# Antibody recognition of a DUF6150 family protein

The target was a bacterial protein of the DUF6150 family, possibly a single domain of it, and the binder was an antibody Fv.

Target sequence: MAKIFVVDRDYKATVKIFAVDREYKADLLYFEVDRDYKAKGDTNWFYVDREYQASVKIFWVDREYKADIKVFKVDRDFKAKWNKSHAWINRLG

Starting design: VH: QVQLVQSGGEVKKPGASVKVSCKASGYISDRDYISWVRQAPGQGLEWMGWISLEDGETNYEQKFQGRVTMTTDTSTGTAYMELRSLTSDDTAVYYCARTEYKPSYGGRYFAMDVWGQGTTVTVSS VL: DIQLTQSPDSLAVSLGERATINCKSSQSLYPAYLEKSVLAWYQQKPGQPPKLLIYWADTRYSGVPDRFSGSGSGTDFTLTISSLQAEDVAVYYCQQSLNEPITFGGGTKVDIK

This is the structural model for those sequences.
Amino acid sequence: MAKIFVVDRDYKATVKIFAVDREYKADLLYFEVDRDYKAKGDTNWFYVDREYQASVKIFWVDREYKADIKVFKVDRDFKAKWNKSHAWINRLG
Amino acid sequence: QVQLVQSGGEVKKPGASVKVSCKASGYISDRDYISWVRQAPGQGLEWMGWISLEDGETNYEQKFQGRVTMTTDTSTGTAYMELRSLTSDDTAVYYCARTEYKPSYGGRYFAMDVWGQGTTVTVSS
Amino acid sequence: DIQLTQSPDSLAVSLGERATINCKSSQSLYPAYLEKSVLAWYQQKPGQPPKLLIYWADTRYSGVPDRFSGSGSGTDFTLTISSLQAEDVAVYYCQQSLNEPITFGGGTKVDIK
């Protein structure tokens, strides 16, 4: 279950994330959910308020080369998927 | 309702230090930051740095690195900013301001929504 | 560091007329994952601390009159006072909080013509 805690410093993060501007550029297409029980797999993200609630700590980076994962936010849960094989598959949830 | 109340104005000689206090009344989340912002006479706003109320971690603007120390006392709800090796260029009004950090909204700072009344520091030879 | 450039440095506007203040950022303030630009506007009157007017470029802070509005995204932002009142004479600052160090614009002084 991808329960995401966004940290305020890059060195506190388990994984660094960059948001791309096109679906085809992303490693991961993710969908934001509004309840923690909906945060299934790697692709449905629920943001949490506390670090101890999180499955993973992320930091949003400002440059593609700094990121471990390139992501694109989708507007439907059925669009959320990994676009390609990646080292982080099954490690966000 | 949150209010920030700062210590009174001070007159200092070059080379001295000043320590300004900023006491919160009302609820302040441990997620919040206290920023320190100064304003020289007739000039704009200059961010000096901030301190996390969660863990006391600080980030100082480069020009103040080595001269500034920001601390908190959680038992009294008070933040402190100490500026050392004062020169006449440090004559300014010093403000503290609360910034709320909300990780559940994608980890964005919102803004400095609560400001202290300001503390005038005058450095004269 | 993200630089913010405000224009004009000062303007004089007749009571009841529109005042327009611009802020340009050296880098985009729009992180796609947030869908909001991380820019705020402050009003500062003489002898007073700044007061928050607008956050996220376009969202009015609680208690701020409707005549104040913010617009723009990415790098170009505008604060508009639709009908200037006497109490709106002040200096206005934009501020970004996307990246440390936090930076302010140089300010725009608004006076009555």
């Amino acid at each position: 279950m991808a329960k995401i805690f966004v940290v305020d410093r890059d060195y506190k993060a388990t994984v660094k994330i960059f948001a791309v501007d096109r679906e085809y550029k992303a490693d991961l297409l993710y969908f934001e959910v509004d309840r923690d029980y909906k945060a299934k797999g790697d692709t449905n993200w629920f943001y949490v308020d506390r670090e101890y609630q999180a499955s993973v700590k992320i930091f949003w980076v400002d440059r593609e080369y700094k990121a471990d994962i390139k992501v694109f936010k989708v507007d439907r849960d059925f669009k959320a998927k990994w676009n390609k094989s990646h080292a982080w598959i099954n490690r966000l949830g | 309702q949150v209010q920030l109340v700062q210590s009174g104005g001070e007159v200092k000689k070059p080379g001295a230090s000043v320590k300004v206090s900023c006491k919160a009344s009302g609820y302040i989340s441990d997620r919040d930051y206290i920023s320190w912002v100064r304003q020289a006479p007739g000039q704009g706003l200059e961010w000096m740095g901030w301190i996390s109320l969660e863990d006391g971690e600080t980030n100082y603007e480069q020009k103040f690195q080595g001269r500034v120390t920001m601390t908190t006392d959680t038992s009294t709800g008070t933040a402190y900013m100490e500026l050392r090796s004062l020169t006449s260029d440090d004559t300014a009004v010093y403000y503290c301001a609360r910034t709320e950090y909300k990780p559940s909204y994608g980890g964005r700072y919102f803004a400095m929504d609560v400001w202290g009344q300001g503390t005038t520091v005058t450095v004269s030879s | 560091d993200i630089q913010l450039t405000q224009s004009p440095d000062s303007l004089a506007v007749s009571l009841g007329e529109r005042a327009t203040i611009n802020c340009k950022s050296s880098q985009s303030l729009y992180p796609a994952y947030l869908e909001k630009s991380v820019l705020a506007w402050y009003q500062q009157k003489p002898g007073q601390p700044p007061k928050l007017l607008i956050y996220w470029a376009d969202t009015r802070y609680s208690g701020v009159p409707d005549r104040f509005s913010g617009s723009g995204s990415g790098t170009d932002f505008t604060l508009t006072i639709s009908s200037l009142q006497a109490e709106d004479v002040a200096v206005y600052y934009c501020q970004q909080s996307l990246n440390e160090p936090i930076t302010f614009g140089g300010g725009t002084k608004v006076d009555i013509k």

The target's site combined aromatic residues on strands, including Phe5, Phe59 and Trp60, with charged loop residues such as Asp8, Arg9 and Arg50, and a helical stretch bearing Tyr11 and Lys12. Residues are numbered sequentially along each chain.

All structures and binding effects described here were computed, and none was measured. Each design was made from the running best, initially the starting Fv, which the model could not place reliably on the target.

## Design 1

Heavy-chain Y101V and G107F left computed binding about the same, and neither swap was kept. One ring left CDR-H3 and another entered it, but the Fv's placement remained too uncertain for contacts to explain anything.

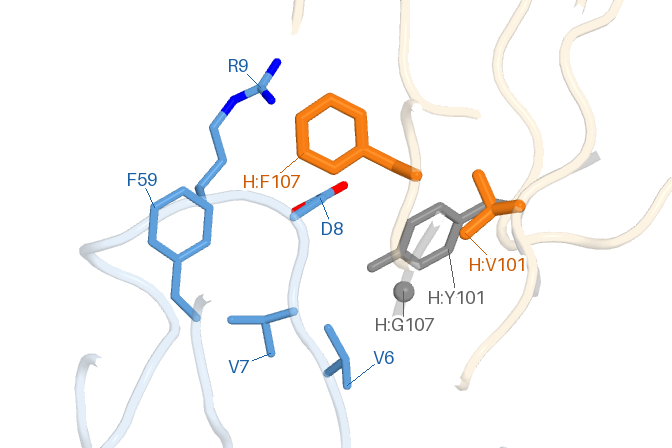
Heavy-chain Y101V and G107F near target Val6, Asp8, Arg9 and Phe59, with old side chains gray, new ones orange and target residues blue. Only one of the repeated predictions is pictured each time, with dashes for its possible hydrogen bonds; the description keeps to bonds found in a majority of the models.

## Design 2

With heavy-chain W50R and S104V, predicted binding was essentially unchanged. The binder's new Arg50 formed a salt bridge with target Asp8, and its Val104 rested against target Tyr47. The arginine also lay near target Arg9, where repulsion may have offset these gains. The starting design remained the running best.

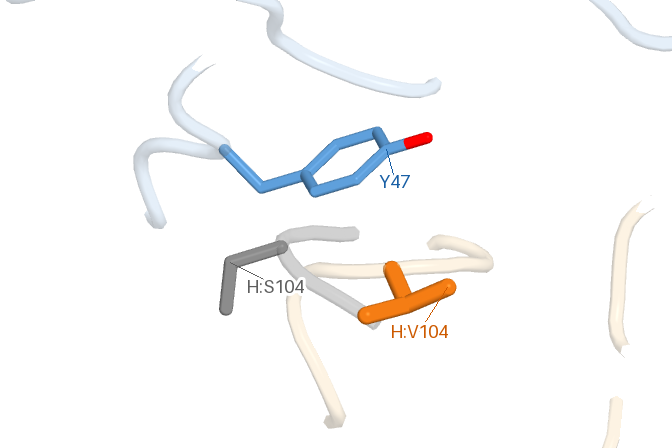
Heavy-chain S104V beside target Tyr47, with the old binder laid onto the new pose.

## Design 3

Heavy-chain D30E and R31F made the Fv less likely to bind, by the model, and were dropped. They lengthened an acid in CDR-H1 and replaced a positive charge with a ring. Without a dependable pose before or after, the cause stayed unclear.

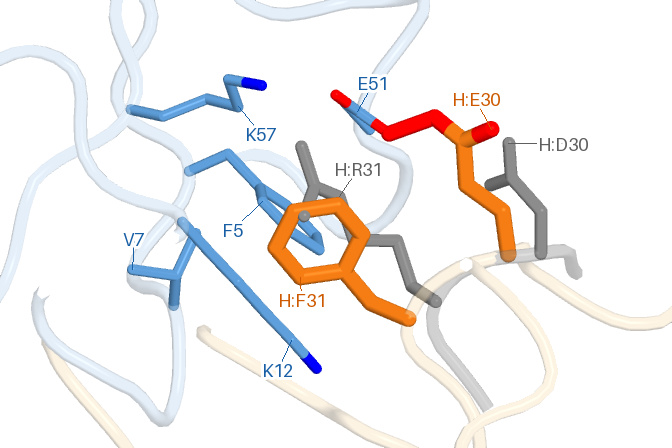
Heavy-chain D30E and R31F near target Phe5, Val7, Lys12 and Glu51, with the old binder laid onto the new pose.

## Design 4

Light-chain A32I and Y33H raised computed binding, and this design became the running best. Where no reliable pose had existed, CDR-L1 now set Ile32 against target Ala19 and Asp21, and His33 against target Trp60. Isoleucine offers more nonpolar surface than alanine, and histidine is a compact partner for an indole ring. Either or both may have helped seat the loop.

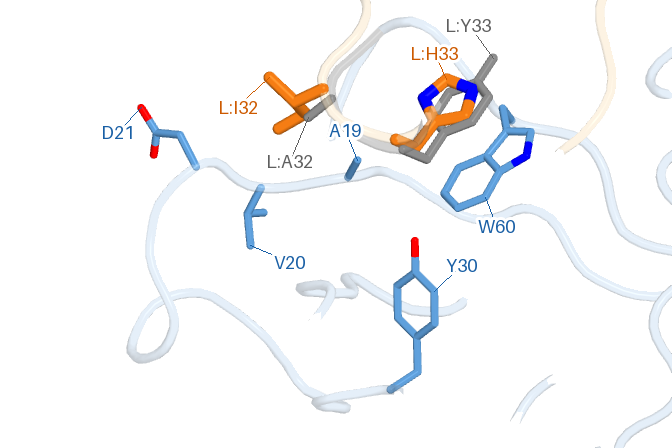
Light-chain A32I and Y33H with target Ala19, Val20, Asp21 and Trp60.

## Design 5

The modelled interface deteriorated sharply with heavy-chain E57Q and light-chain E100D, so both were discarded. Heavy-chain Glu57 in CDR-H2 had grazed target Arg9 and Tyr11, while light-chain Glu100 in CDR-L3 had formed a salt bridge with that arginine. Afterwards the pose became uncertain. Neutralizing one acid and shortening the other plausibly weakened the attraction to target Arg9.

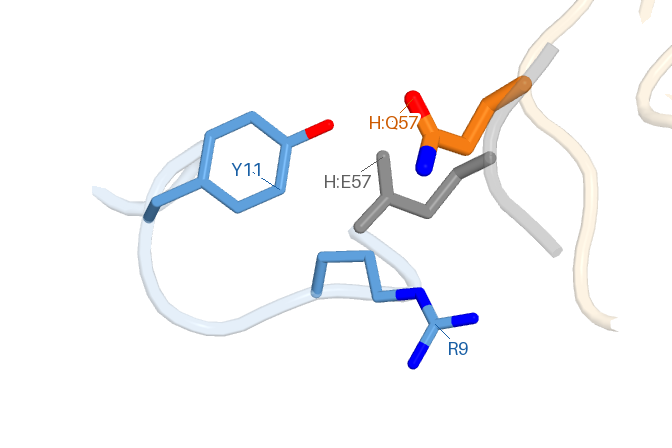
Heavy-chain E57Q beside target Arg9 and Tyr11.

## Design 6

A design carrying heavy-chain E54Y and light-chain H33Y was predicted to bind more weakly and was set aside. In CDR-H2, Glu54 had paired with target Lys12, despite lying near target Asp8. Tyr54 instead hydrogen-bonded to target Glu51, and heavy-chain Glu57 took over the lysine.

The restored light-chain Tyr33 touched target Ala19 as well as Trp60, but heavy-chain Tyr101 lost a hydrogen bond to the backbone of target Val7. These mixed exchanges pointed to no single cause.

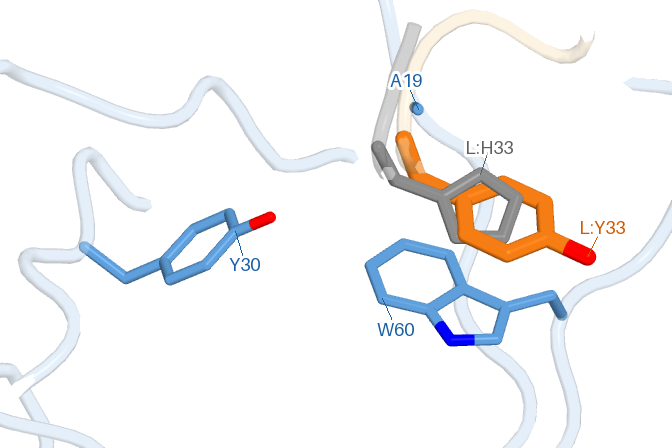
Light-chain H33Y with target Ala19, Tyr30 and Trp60.

## Design 7

Computed binding went down with heavy-chain Y109H and light-chain I32A, and neither was retained. Heavy-chain Tyr109 had only brushed target Asp8 and Arg9, whereas light-chain Ile32 had packed against target Ala19 and Asp21. Neither replacement held a steady contact. The lost isoleucine packing seemed the likelier cost, although the swaps were not tested separately.

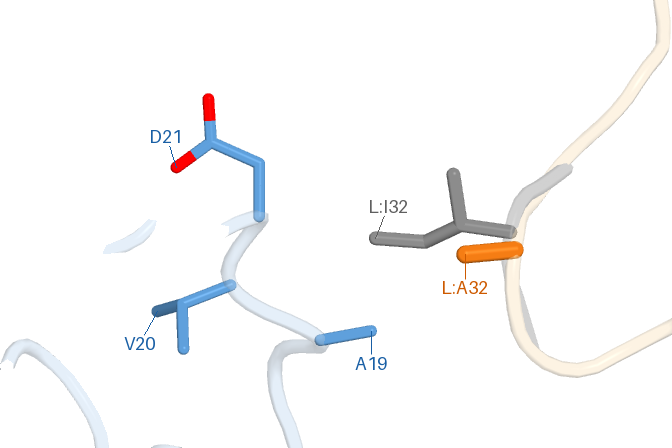
Light-chain I32A beside target Ala19, Val20 and Asp21.

## Design 8

Heavy-chain Y33K and S104R gave a design predicted to bind more tightly, which became the running best. In CDR-H1, Tyr33 had hydrogen-bonded to target Asp8 and Arg9; Lys33 formed a salt bridge with that aspartate. In CDR-H3, Ser104 had hydrogen-bonded to target Asp49; Arg104 lay against target Tyr47 and paired with target Glu32.

Nearby, heavy-chain Asp30 gained a salt bridge to target Arg50, and heavy-chain Glu57 replaced Glu54 as the partner of target Lys12, though it also approached target Asp8. Better charge matching overall probably outweighed the lost hydrogen bonds.

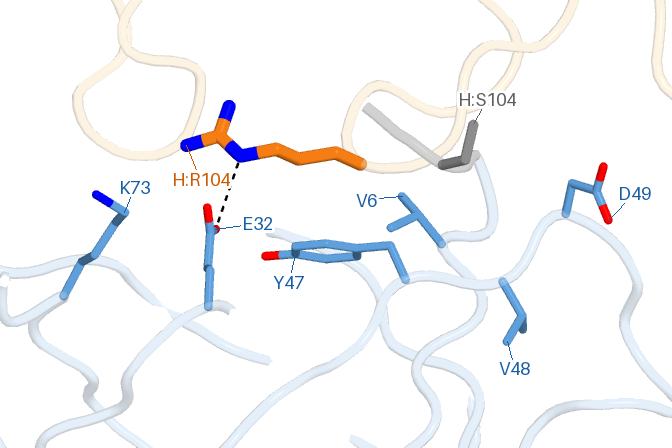
Heavy-chain S104R among target Glu32, Tyr47, Asp49 and Lys73.

## Design 9

After heavy-chain Y101W and R108F, the modelled interface deteriorated, and the running best stood. In CDR-H3, Trp101 preserved the packing against target Phe5 and Asp49 but lacked tyrosine's hydrogen bond to the backbone of target Val6. Phe108 removed a positive charge near target Arg9 and lay against target Asp8, a poor partner for a nonpolar ring. Light-chain Glu35 also stopped packing against target Lys73. Any of these drawbacks could have contributed.

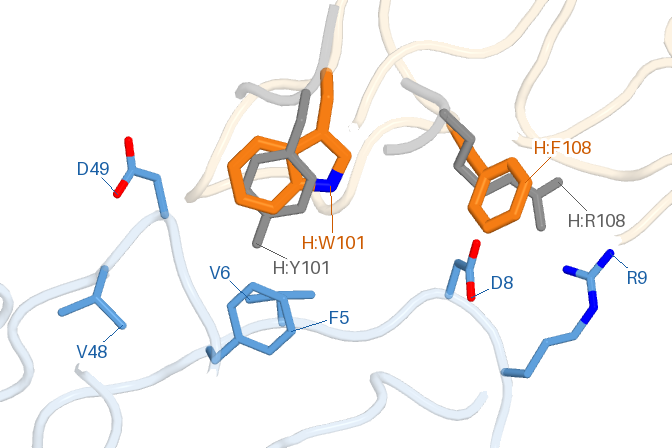
Heavy-chain Y101W and R108F with target Phe5, Val6, Asp8, Arg9 and Asp49.

## Design 10

Heavy-chain R104N and R108P lowered computed binding and were not carried forward. The short, neutral Asn104 lost the salt bridge to target Glu32 and scarcely reached target Tyr47. Pro108 made no lasting contact, and heavy-chain Tyr101 lost its packing with target Phe5 and Asp49. Less repulsion near target Arg9 and a new backbone hydrogen bond from heavy-chain Gly106 to target Trp60 apparently failed to compensate.

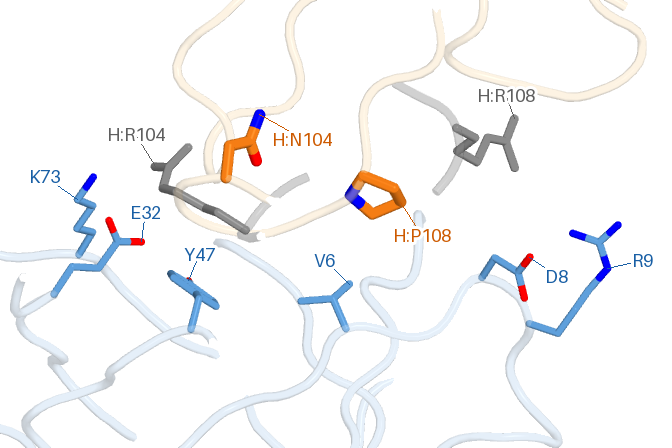
Heavy-chain R104N and R108P with target Asp8, Arg9, Glu32 and Tyr47.

## Design 11

By the model, heavy-chain D30R and light-chain E35D made binding less likely, and both were dropped. Heavy-chain Asp30 had paired with target Arg50, and light-chain Glu35 with target Lys73. With the first charge reversed and the second side chain shortened, both salt bridges vanished. This probably cost more than heavy-chain Arg108 gained by reaching target Phe59 and Trp60.

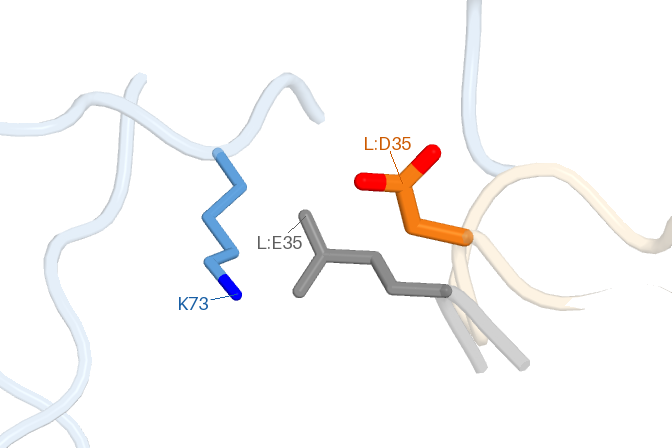
Light-chain E35D beside target Lys73.

## Design 12

Weaker binding was predicted for heavy-chain P103V and G106R, leaving the running best unchanged. Within CDR-H3, Pro103 had touched target Tyr47 and Asp49, but valine kept only the latter. Gly106 had skimmed target Val6; Arg106 reached target Glu32 and Tyr47, forming a salt bridge but approaching the positive target Lys73. Heavy-chain Arg104 and Tyr101 both lost packing, suggesting that the arginines competed for one site or that the loop shifted without its proline and glycine.

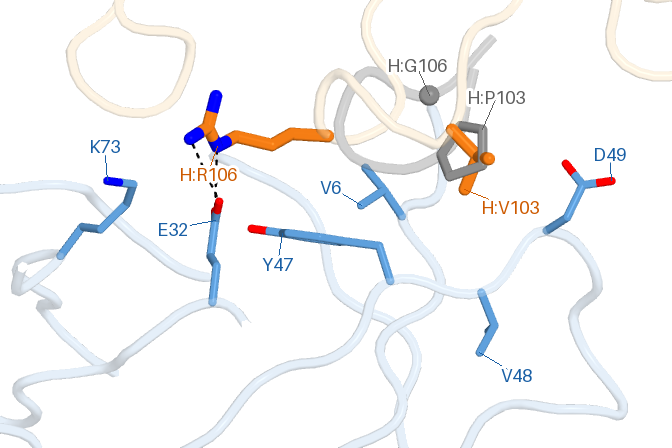
Heavy-chain P103V and G106R among target Glu32, Tyr47, Asp49 and Lys73.

## Design 13

The modelled interface improved with heavy-chain E57D and light-chain P31V, making this the running best. Heavy-chain Asp57 kept the salt bridges to target Arg9 and Lys12. It gave up a hydrogen bond to target Tyr11 but no longer sat near target Asp8, so the shorter acid may have eased repulsion.

The backbone of heavy-chain Thr58 gained a hydrogen bond to target Arg9, while heavy-chain Arg108 left that arginine's vicinity for target Phe59 and the Trp60 backbone. Light-chain position 31 had no steady contact before or after, so any contribution was presumably indirect.

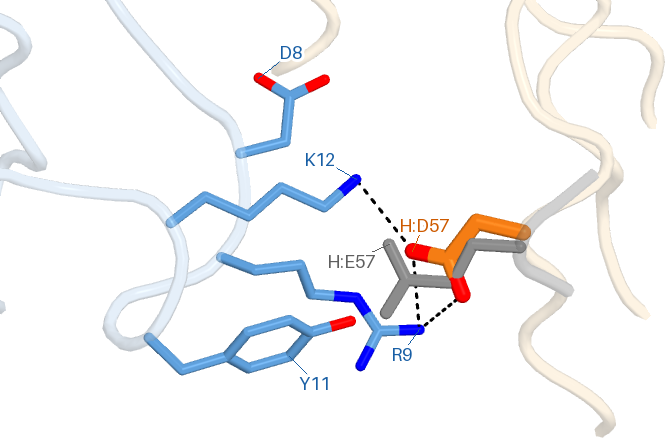
Heavy-chain E57D with target Asp8, Arg9, Tyr11 and Lys12.

## Design 14

Heavy-chain D30Y and D57W reduced computed binding and were discarded. The new tyrosine lay against target Arg50 and hydrogen-bonded to the backbone of target Asp49. The tryptophan lay against target Arg9 and hydrogen-bonded to target Tyr11. These contacts seemed poor substitutes for the aspartates' salt bridges to target Arg50, Arg9 and Lys12, even though light-chain Glu100 picked up Arg9.

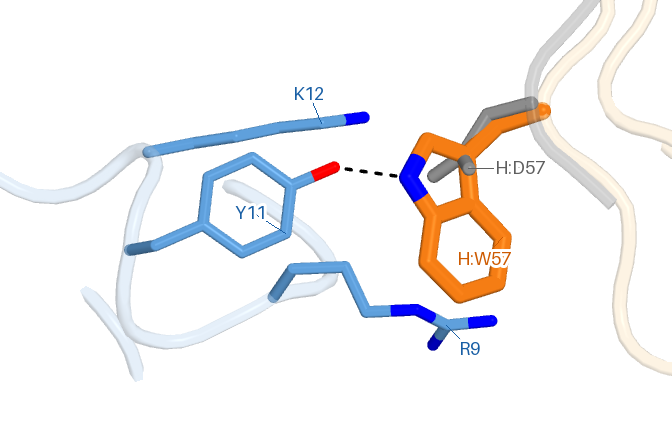
Heavy-chain D57W beside target Arg9, Tyr11 and Lys12.

## Design 15

With heavy-chain R104S and G107S, the Fv was predicted to bind far more weakly, and neither swap was kept. Heavy-chain Ser104 still touched target Tyr47 and made a backbone hydrogen bond to target Trp60, but the salt bridge to target Glu32 was gone. So was the hydrogen bond from the heavy-chain Gly107 backbone to target Asp8, perhaps because it needed a conformation that glycine adopts more readily.

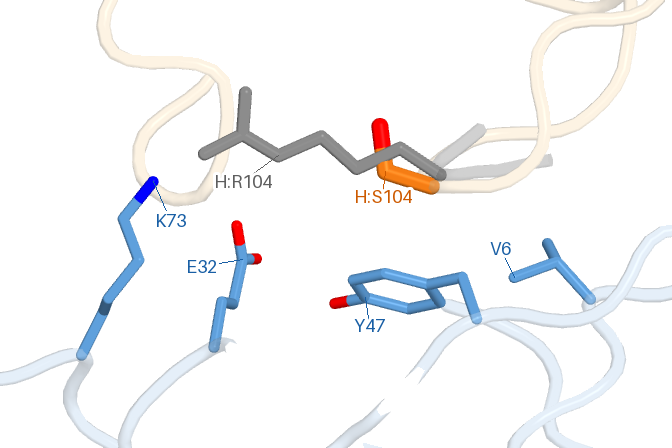
Heavy-chain R104S with target Val6, Glu32, Tyr47 and Lys73.

## The best design

Design 13 was the best overall, carrying heavy-chain Y33K, E57D and S104R with light-chain P31V, A32I and Y33H. By the model, it was far more likely to bind than the starting Fv, although its interface was predicted with only moderate confidence.

Final sequence: VH: QVQLVQSGGEVKKPGASVKVSCKASGYISDRDKISWVRQAPGQGLEWMGWISLEDGDTNYEQKFQGRVTMTTDTSTGTAYMELRSLTSDDTAVYYCARTEYKPRYGGRYFAMDVWGQGTTVTVSS VL: DIQLTQSPDSLAVSLGERATINCKSSQSLYVIHLEKSVLAWYQQKPGQPPKLLIYWADTRYSGVPDRFSGSGSGTDFTLTISSLQAEDVAVYYCQQSLNEPITFGGGTKVDIK

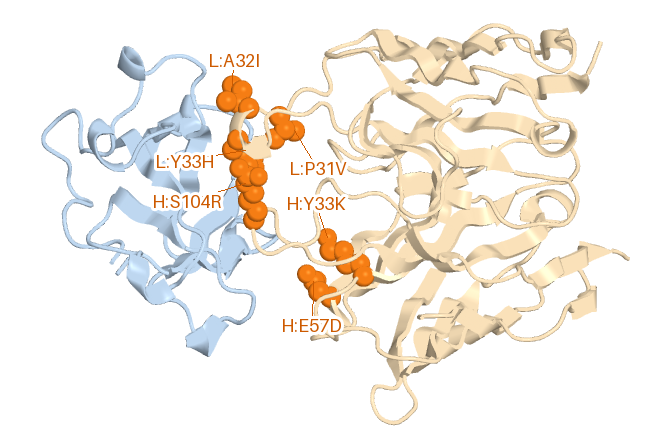
The final complex, with the target pale blue, the binder pale orange and side chains that differ from the start as orange spheres.

## What this target wants from a binder

The predictions favored matching charges across the site, although swaps always came in pairs and individual roles remain inferences. On the heavy chain, Lys33 and Arg104 met target Asp8 and Glu32, respectively. Heavy-chain Asp30 met target Arg50, Asp55 met target Lys12, and Asp57 bridged target Arg9 and Lys12. Light-chain position 35 appeared to need glutamate's length to reach target Lys73.

For packing, the model favored a branched nonpolar side chain at light-chain position 32, against target Ala19 to Asp21, and histidine at light-chain position 33, against target Trp60. In CDR-H3, it favored keeping Tyr101 and Arg108 for hydrogen bonds to the target's backbone, and Gly107 for its own backbone bond to target Asp8.

The predictions argued against trading salt-bridging acids for aromatic, neutral or positive residues, shortening side chains that only just reached their partners, and crowding a second arginine onto target Glu32.